# A nanobody against a bacterial methylated-DNA--[protein]-cysteine S-methyltransferase

Our target is a bacterial methylated-DNA--[protein]-cysteine S-methyltransferase.

Target sequence: MILKGTKFQLKVWKYLKSIPKGELRTYSQVAIAIKKPKAVRAVANAIGKNPYAPKIPCHRVIRSDGSLGGYSGKGGINTKRKLLKLEGILL

Starting nanobody, numbered sequentially along the chain: QLQLVESGGGLVQAGGSMRLSCAASGSISGYRTGWHRQAPGKQRELVAAIVNGSTDYDDSVKGRFTISRDNTKNTVYLQMNSLKVEDTAVYYCARLNIGEPKVTQYWGQGTQVTVSS

Structure prediction before any mutation:
């Protein structure tokens, strides 16, 4: 799969691919994981611009307060909730 | 380790009301906390959740159930009105746990709600 994006977007999306099915991260945890802990807003923007959902599993990232946030794939937040439920995640 | 204890379940006639309580051993402020239910032979499903004044309800309970909380008592409530037989389930309290490296949930042991016709 050939990914097109900025260097920062590619770093974020490559990390998202590594999140196992059935696991969640927060946007802040993603920022820490890519060694950019102060770049939480930029991480959220990159995740929101993911054009490869659900193959790049942006649905596995939620806000630090536990709210789902958005979903960039077709169907919006309803699809995000459905994907999480299929993975055994009950939010 | 956070403990969640549900209470208030029991037997109720259809059309009736019941209030569930979930007492937490620690803070619930700022953490998504809510209720899920599991009917016999079905998967556990979201009923209602609350975080920072925002609420989230399953469509099947909107207008009948109300989630609320008391942060001074670390307690979340579920007011259930106009109960239907299909609301029969074990009701579980859950609070989100933001840990490293991943997000998990704390769960209570559940309280049975049985709605008779």
């Amino acid at each position: 799969m050939i990914l097109k994006g900025t260097k920062f977007q590619l770093k974020v999306w490559k990390y998202l691919k590594s999140i196992p099915k059935g696991e969640l991260r927060t946007y802040s945890q993603v920022a820490i994981a890519i060694k950019k802990p102060k770049a939480v807003r930029a991480v959220a923007n990159a995740i929101g611009k993911n054009p490869y959902a659900p193959k790049i599993p942006c649905h596995r990232v939620i806000r630090s307060d536990g709210s789902l946030g958005g979903y960039s794939g077709k169907g919006g937040i309803n699809t995000k909730r459905k994907l999480l439920k299929l993975e055994g995640i009950l939010l | 380790q956070l403990q969640l204890v549900e209470s208030g379940g029991g037997l109720v006639q259809a059309g009736g009301s019941m209030r569930l309580s979930c007492a937490a051993s620690g803070s619930i402020s700022g953490y998504r906390t809510g209720w899920h239910r599991q009917a016999p032979g079905k998967q556990r499903e979201l009923v209602a959740a609350i975080v920072n004044g925002s609420t989230d309800y399953d469509d099947s309970v909107k207008g009948r159930f109300t989630i609320s909380r008391d942060n001074t008592k670390n307690t979340v409530y579920l007011q259930m009105n106009s109960l239907k037989v299909e609301d029969t389930a074990v009701y579980y309290c859950a609070r989100l746990n933001i840990g490293e490296p991943k997000v998990t949930q704390y769960w209570g042991q559940g309280t049975q709600v049985t709605v008779s016709s």

Every structure and binding outcome here is a computational prediction, and none comes from an experiment.

## V51R

When introduced into the binder's CDR2, V51R is predicted to impair binding. In the parent, our best design so far, V51 rests against the target's D65. Arginine might seem a natural partner for that acidic residue, yet the binder now has no reliable placement. Perhaps the site cannot take so long a side chain. We keep valine.

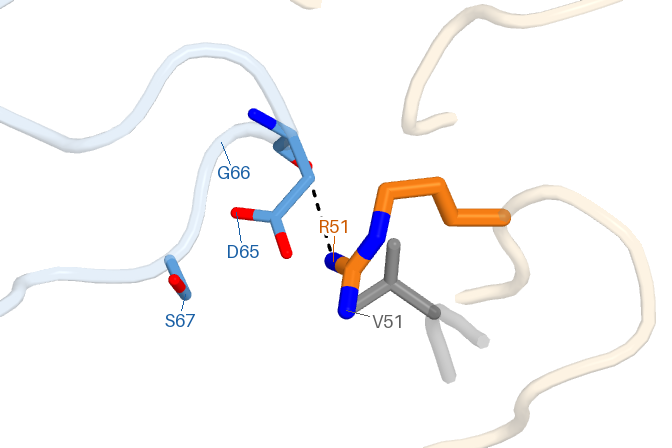
V51R, with the old side chain in gray, the new one in orange, and target residues D65, G66 and S67 in blue. The close-ups each come from a single predicted structure, whose polar contacts are dashed; the text goes by what most predictions agree on, which may be fewer bonds.

## D56Q

The binder bearing D56Q, also in CDR2, is predicted to perform like the parent. D56 forms a salt bridge with the target's R81, whereas neutral glutamine finds no lasting partner. Meanwhile, binder H36 gains a hydrogen bond to the backbone of target L90, and binder L96 meets target L91. Either the bridge matters little or these contacts compensate. The parent stays.

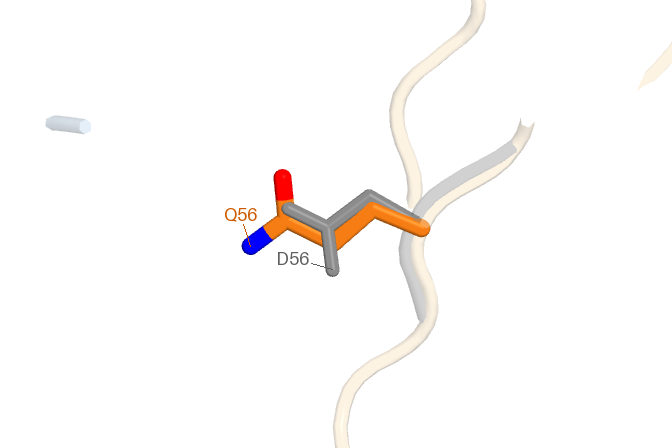
D56Q, with the old binder laid onto the new pose and no target residue near enough to draw.

## R32E, I98Y and Q105L

The variant with R32E, I98Y and Q105L is computed to bind far less tightly than the parent. In CDR1, R32 makes a backbone-to-backbone hydrogen bond with target D65 and lies against G66, near the target's positive R81. In CDR3, I98 sits on target T26 and S64, while Q105 grazes target L90 and L91. Glutamate could in principle relieve the repulsion from R81, but no dependable pose emerges, and we cannot single out a culprit. We keep none of them.

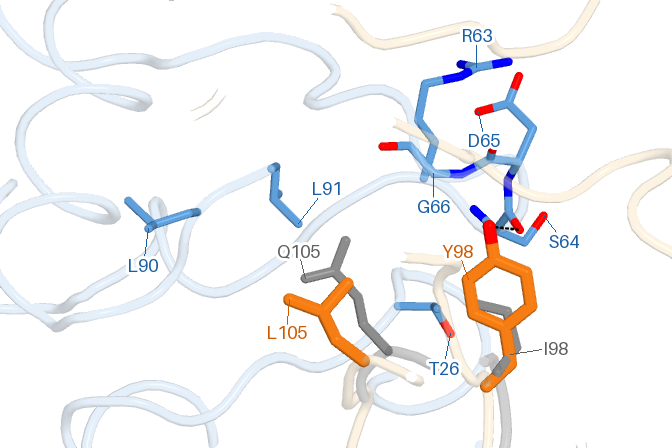
I98Y and Q105L with target residues T26, R63, S64, D65, G66, L90 and L91.

## P101H

P101H, in CDR3, leaves the nanobody a stronger predicted binder. Proline and histidine make the same backbone hydrogen bond to target R25, so look at what changes elsewhere. Binder K102 stops packing against target E23, keeps their salt bridge, and gains a backbone hydrogen bond to target Q29. Binder R32 reaches target L91, and binder D58 pairs with the target's positive K85. Removing proline's rigid ring may let the loop settle more comfortably. This design becomes the parent.

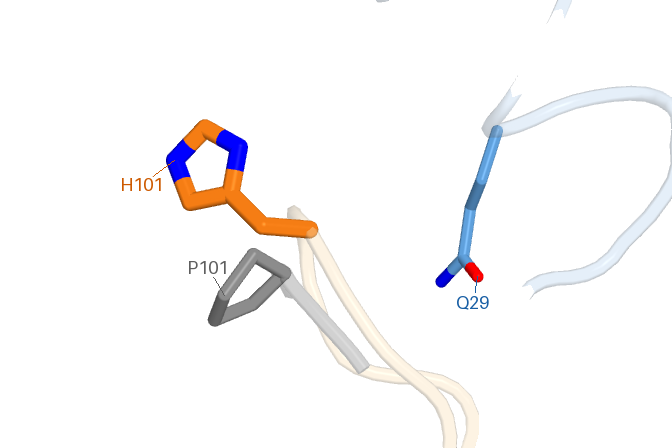
P101H with target residue Q29.

## E100K, K102L and V103L

We would expect the variant with E100K, K102L and V103L, all in CDR3, to bind more weakly than the parent. Position 100 goes from brushing target Q29 to making a backbone hydrogen bond with it. But leucine at 102 gives up lysine's hold on the target: the salt bridge with E23, the packing against R25 and the backbone bond to Q29. At 103, leucine still touches target L24 and trades R25 for I62, but loses the backbone pairing with L24.

Elsewhere, binder L46 and L96 gain packing, while binder R32 loses its bond to target D65, and binder D58 its bridge to target K85. The loop's lost polar contacts plausibly outweigh the gains, though no replacement is isolated. The parent stays.

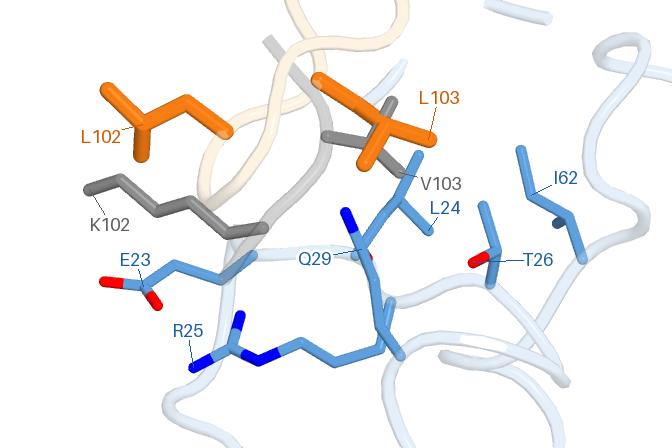
V103L and K102L with target residues E23, L24, R25, T26, Q29 and I62.

## N52Y, D56Q and V103T

Introduced together, N52Y, D56Q and V103T greatly improve predicted binding. In CDR2, tyrosine packs against target D65, where asparagine made a hydrogen bond, and Q56 again gives up the bridge to target R81. In CDR3, threonine keeps valine's packing and backbone pairing with target L24, lets go of R25, and adds a hydrogen bond to target Q29.

Binder Q43 also engages target K85, and binder L96 meets target I62, while the binder's R32 and D58 lose their bonds to target D65 and K85, respectively. Threonine's hydroxyl is an attractive explanation, but this design alone cannot assign the credit. All three replacements go forward in the new parent.

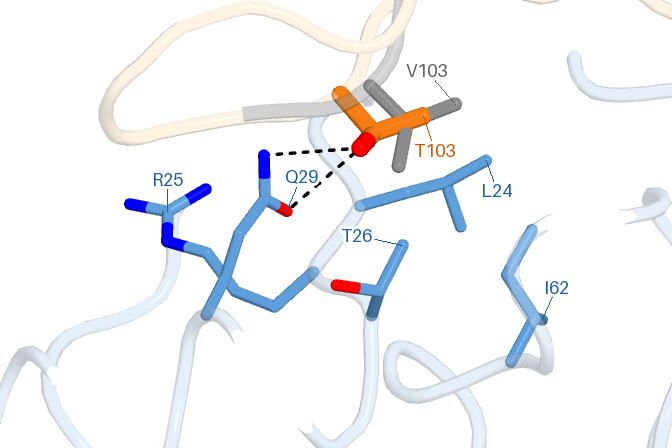
V103T with target residues L24, R25, T26, Q29 and I62.

## Q105F

The binder bearing Q105F is predicted to outperform the parent. This CDR3 glutamine lies against target I89 and hydrogen-bonds to the backbone of L90, whereas phenylalanine rests on the target's last residue, L91. An aromatic ring suits such a nonpolar neighbor, which may more than repay the lost bond. The gain comes even though binder Q43 releases target K85 and binder L96 leaves target I62. We carry F105 forward.

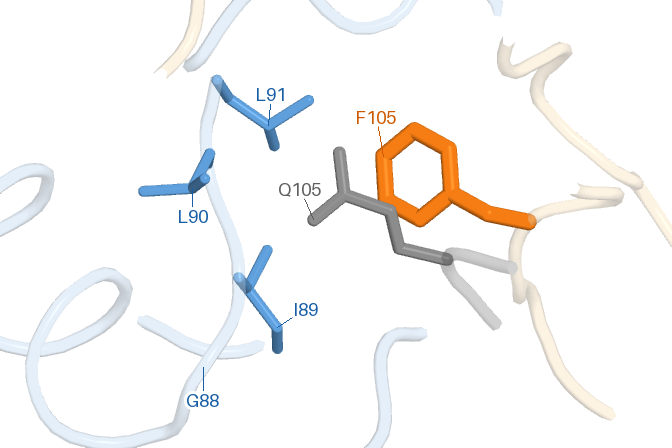
Q105F with target residues G88, I89, L90 and L91.

## V51L

The V51L variant is computed to bind far less tightly than the parent. Leucine touches target D65 just as valine does, but its CDR2 neighbor Y52 no longer packs there. We can infer that the longer, differently branched side chain disturbs how this loop sits, conservative though the replacement looks. Valine stays.

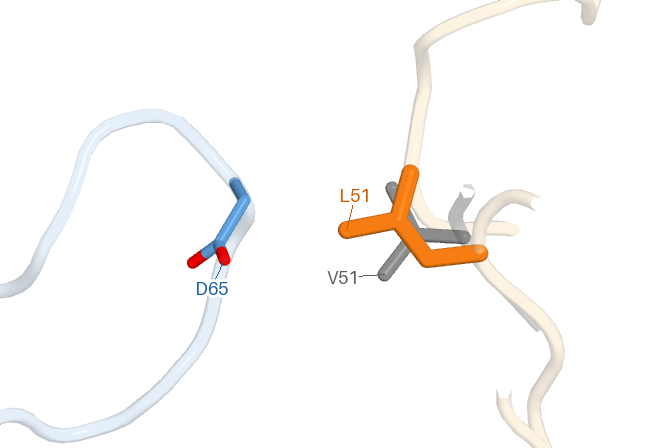
V51L with target residue D65.

## E100T

E100T leaves the nanobody an equally good binder in the prediction. Glutamate and threonine both only skim target Q29, which suggests that this CDR3 side chain contributes little. Binder I98 loses its contact with target T26, at no evident cost. We stay with the parent and its glutamate.

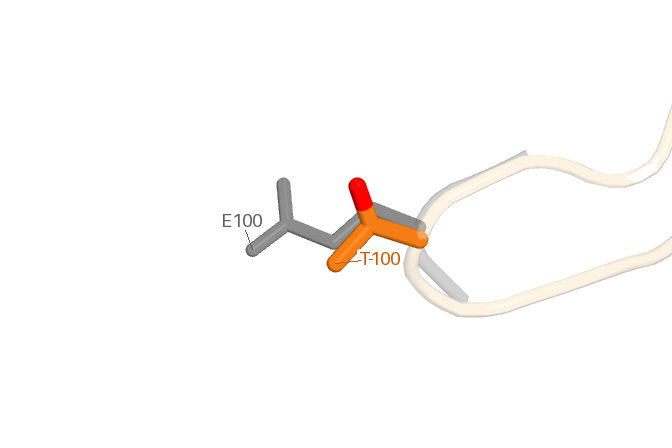
E100T, with no target residue near enough to draw.

## R32M, V51K and H101Q

We would expect the variant with R32M, V51K and H101Q to bind much more weakly than the parent. Methionine preserves arginine's packing against target G66 and L91, and glutamine preserves the backbone bond to target R25. Binder K102 shifts its packing from target R25 to E23. Lysine at 51, however, loses valine's contact with target D65 and brings a positive charge near the target's R81. That repulsion is a reasonable suspect, although the other replacements could contribute. The parent stays.

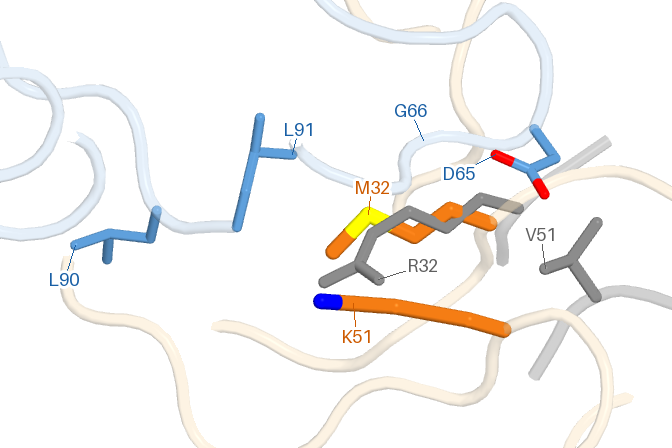
R32M and V51K with target residues D65, G66, L90 and L91.

## V51Y, L96S and K102Y

Introduced together, V51Y, L96S and K102Y severely impair predicted binding. In the parent, V51 rests on target D65, L96 in CDR3 lightly brushes target S64, D65 and G66, and K102 engages target E23, R25 and Q29. The variant cannot be placed with confidence, so we have no new contacts to read. Tyrosine cannot reproduce lysine's salt bridge, but that may be only part of the cause. We discard all three.

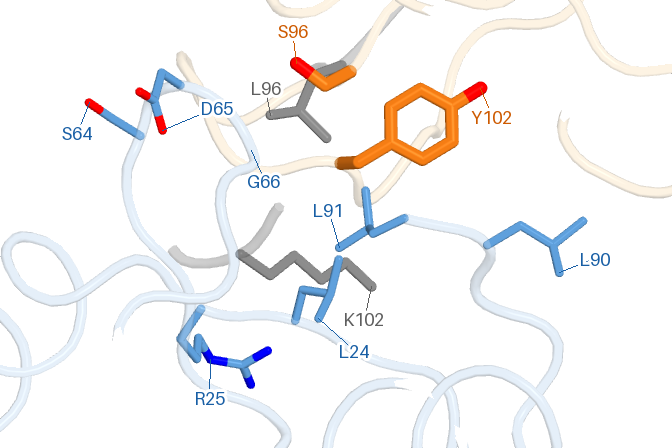
K102Y and L96S, with the variant laid onto the earlier design's pose, beside target residues L24, R25, S64, D65, G66, L90 and L91.

## T103I

The binder bearing T103I is predicted to fall far short of the parent. Isoleucine touches more of the target, spanning L24, R25, T26 and I62. Yet threonine's hydrogen bond to Q29 and its backbone pairing with L24 both vanish, as does the salt bridge from binder K102 to target E23. The extra bulk probably pushes CDR3 away from the target's strand. We keep threonine.

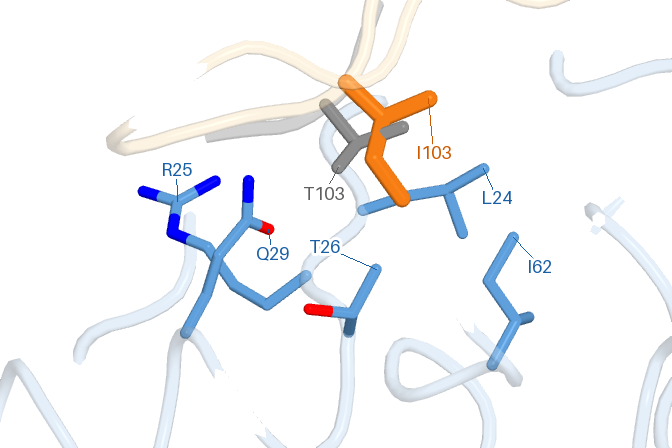
T103I with target residues L24, R25, T26, Q29 and I62.

## T103V

The T103V variant, which restores the starting residue, is computed to bind less tightly than the parent. Valine has nearly threonine's shape, so this is a clean comparison. It keeps the backbone pairing with target L24 and packs against L24 and R25, but has no hydroxyl to offer target Q29. That supports a role for the hydrogen bond, and gives V103T some credit for the earlier joint gain. Threonine stays.

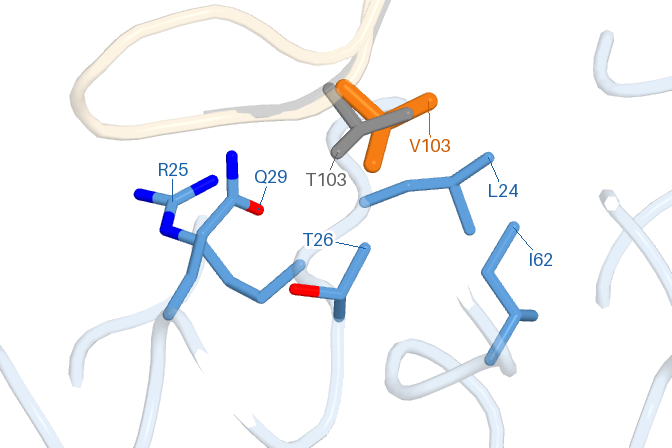
T103V with target residues L24, R25, T26, Q29 and I62.

## V51Y

V51Y on its own leaves the nanobody a weaker predicted binder. Tyrosine maintains the contact with target D65, and binder R32 now touches that residue too, but binder Y52 loses it, as happened with leucine. Again, a larger residue at 51 seems to displace its neighbor. The contacts do not clearly explain why tyrosine costs less than leucine. We keep the parent.

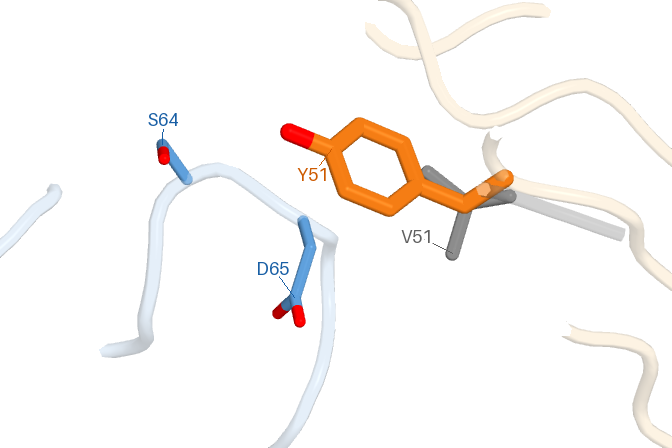
V51Y with target residues S64 and D65.

## R32S

We would expect the R32S variant to bind far more weakly than the parent. The long CDR1 arginine lies against target G66 and L91, whereas serine only grazes target D65 and G66. The likely loss is reach and packing surface, since this arginine has no salt bridge with the target to lose. Arginine stays.

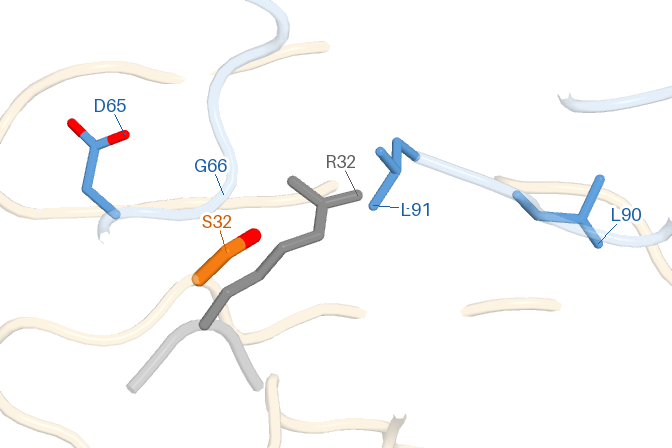
R32S with target residues D65, G66, L90 and L91.

## T103F

When introduced into the parent, T103F sharply impairs predicted binding. Like isoleucine, phenylalanine spreads over target L24, R25, T26 and I62 while losing the hydrogen bonds to L24 and Q29. Binder H101 also loses its backbone bond to target R25, and binder K102 lets go of target E23 and R25. A new backbone bond from binder E100 to target Q29 apparently cannot compensate. The ring seems to pry the loop out of place, and we keep threonine.

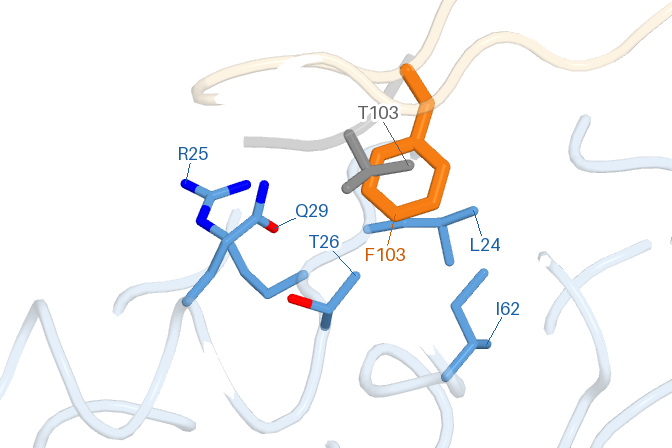
T103F with target residues L24, R25, T26, Q29 and I62.

## N52Y, D56Q, P101H, V103T and Q105F together

The best design overall is the one we reached with Q105F, which also carries N52Y, D56Q, P101H and V103T. It is predicted to bind far better than the starting nanobody, and its interface is modelled with confidence.

Final sequence: QLQLVESGGGLVQAGGSMRLSCAASGSISGYRTGWHRQAPGKQRELVAAIVYGSTQYDDSVKGRFTISRDNTKNTVYLQMNSLKVEDTAVYYCARLNIGEHKTTFYWGQGTQVTVSS

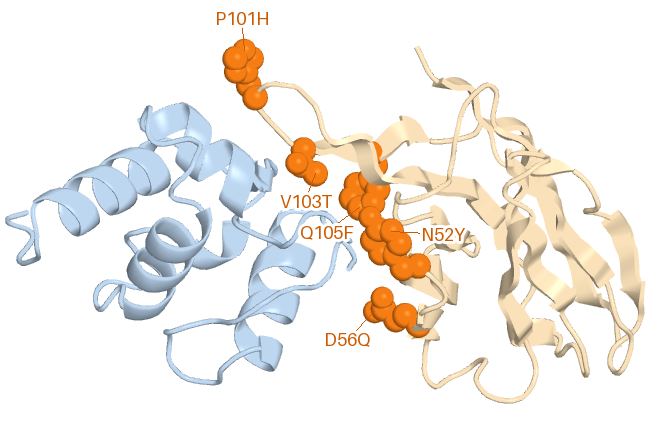
The whole final complex, with the target in pale blue, the binder in pale orange, and side chains that differ from the start as orange spheres.

So what does this target want? The predictions favor a CDR3 that lies closely along the target's strand from L24 to T26. Binder G99, H101, K102 and T103 hold it there through backbone hydrogen bonds to target L24, R25 and Q29, while binder I98 covers target T26 and S64. Position 103 does best with small, polar threonine, which preserves the backbone pairing and also bonds to Q29. Histidine is preferred to proline at 101. Lysine at 102 suits the target's acidic E23, though it was only replaced alongside other residues.

Around the target's nonpolar tail, the predictions favor packing: aromatic F105 and long R32 on target L91, with the framework's H36 and R44 on target L90. At target D65, they favor compact valine at binder position 51, beside Y52, whose own contribution was never isolated. The binder's acidic side chains at 56 and 100 appear dispensable.

What they disfavor is enlarging binder positions 51 or 103, removing the hydroxyl at 103, or shortening 32 to serine. Along this target's strand, extra packing is predicted to be a poor trade for the hydrogen bonds that keep the loop aligned.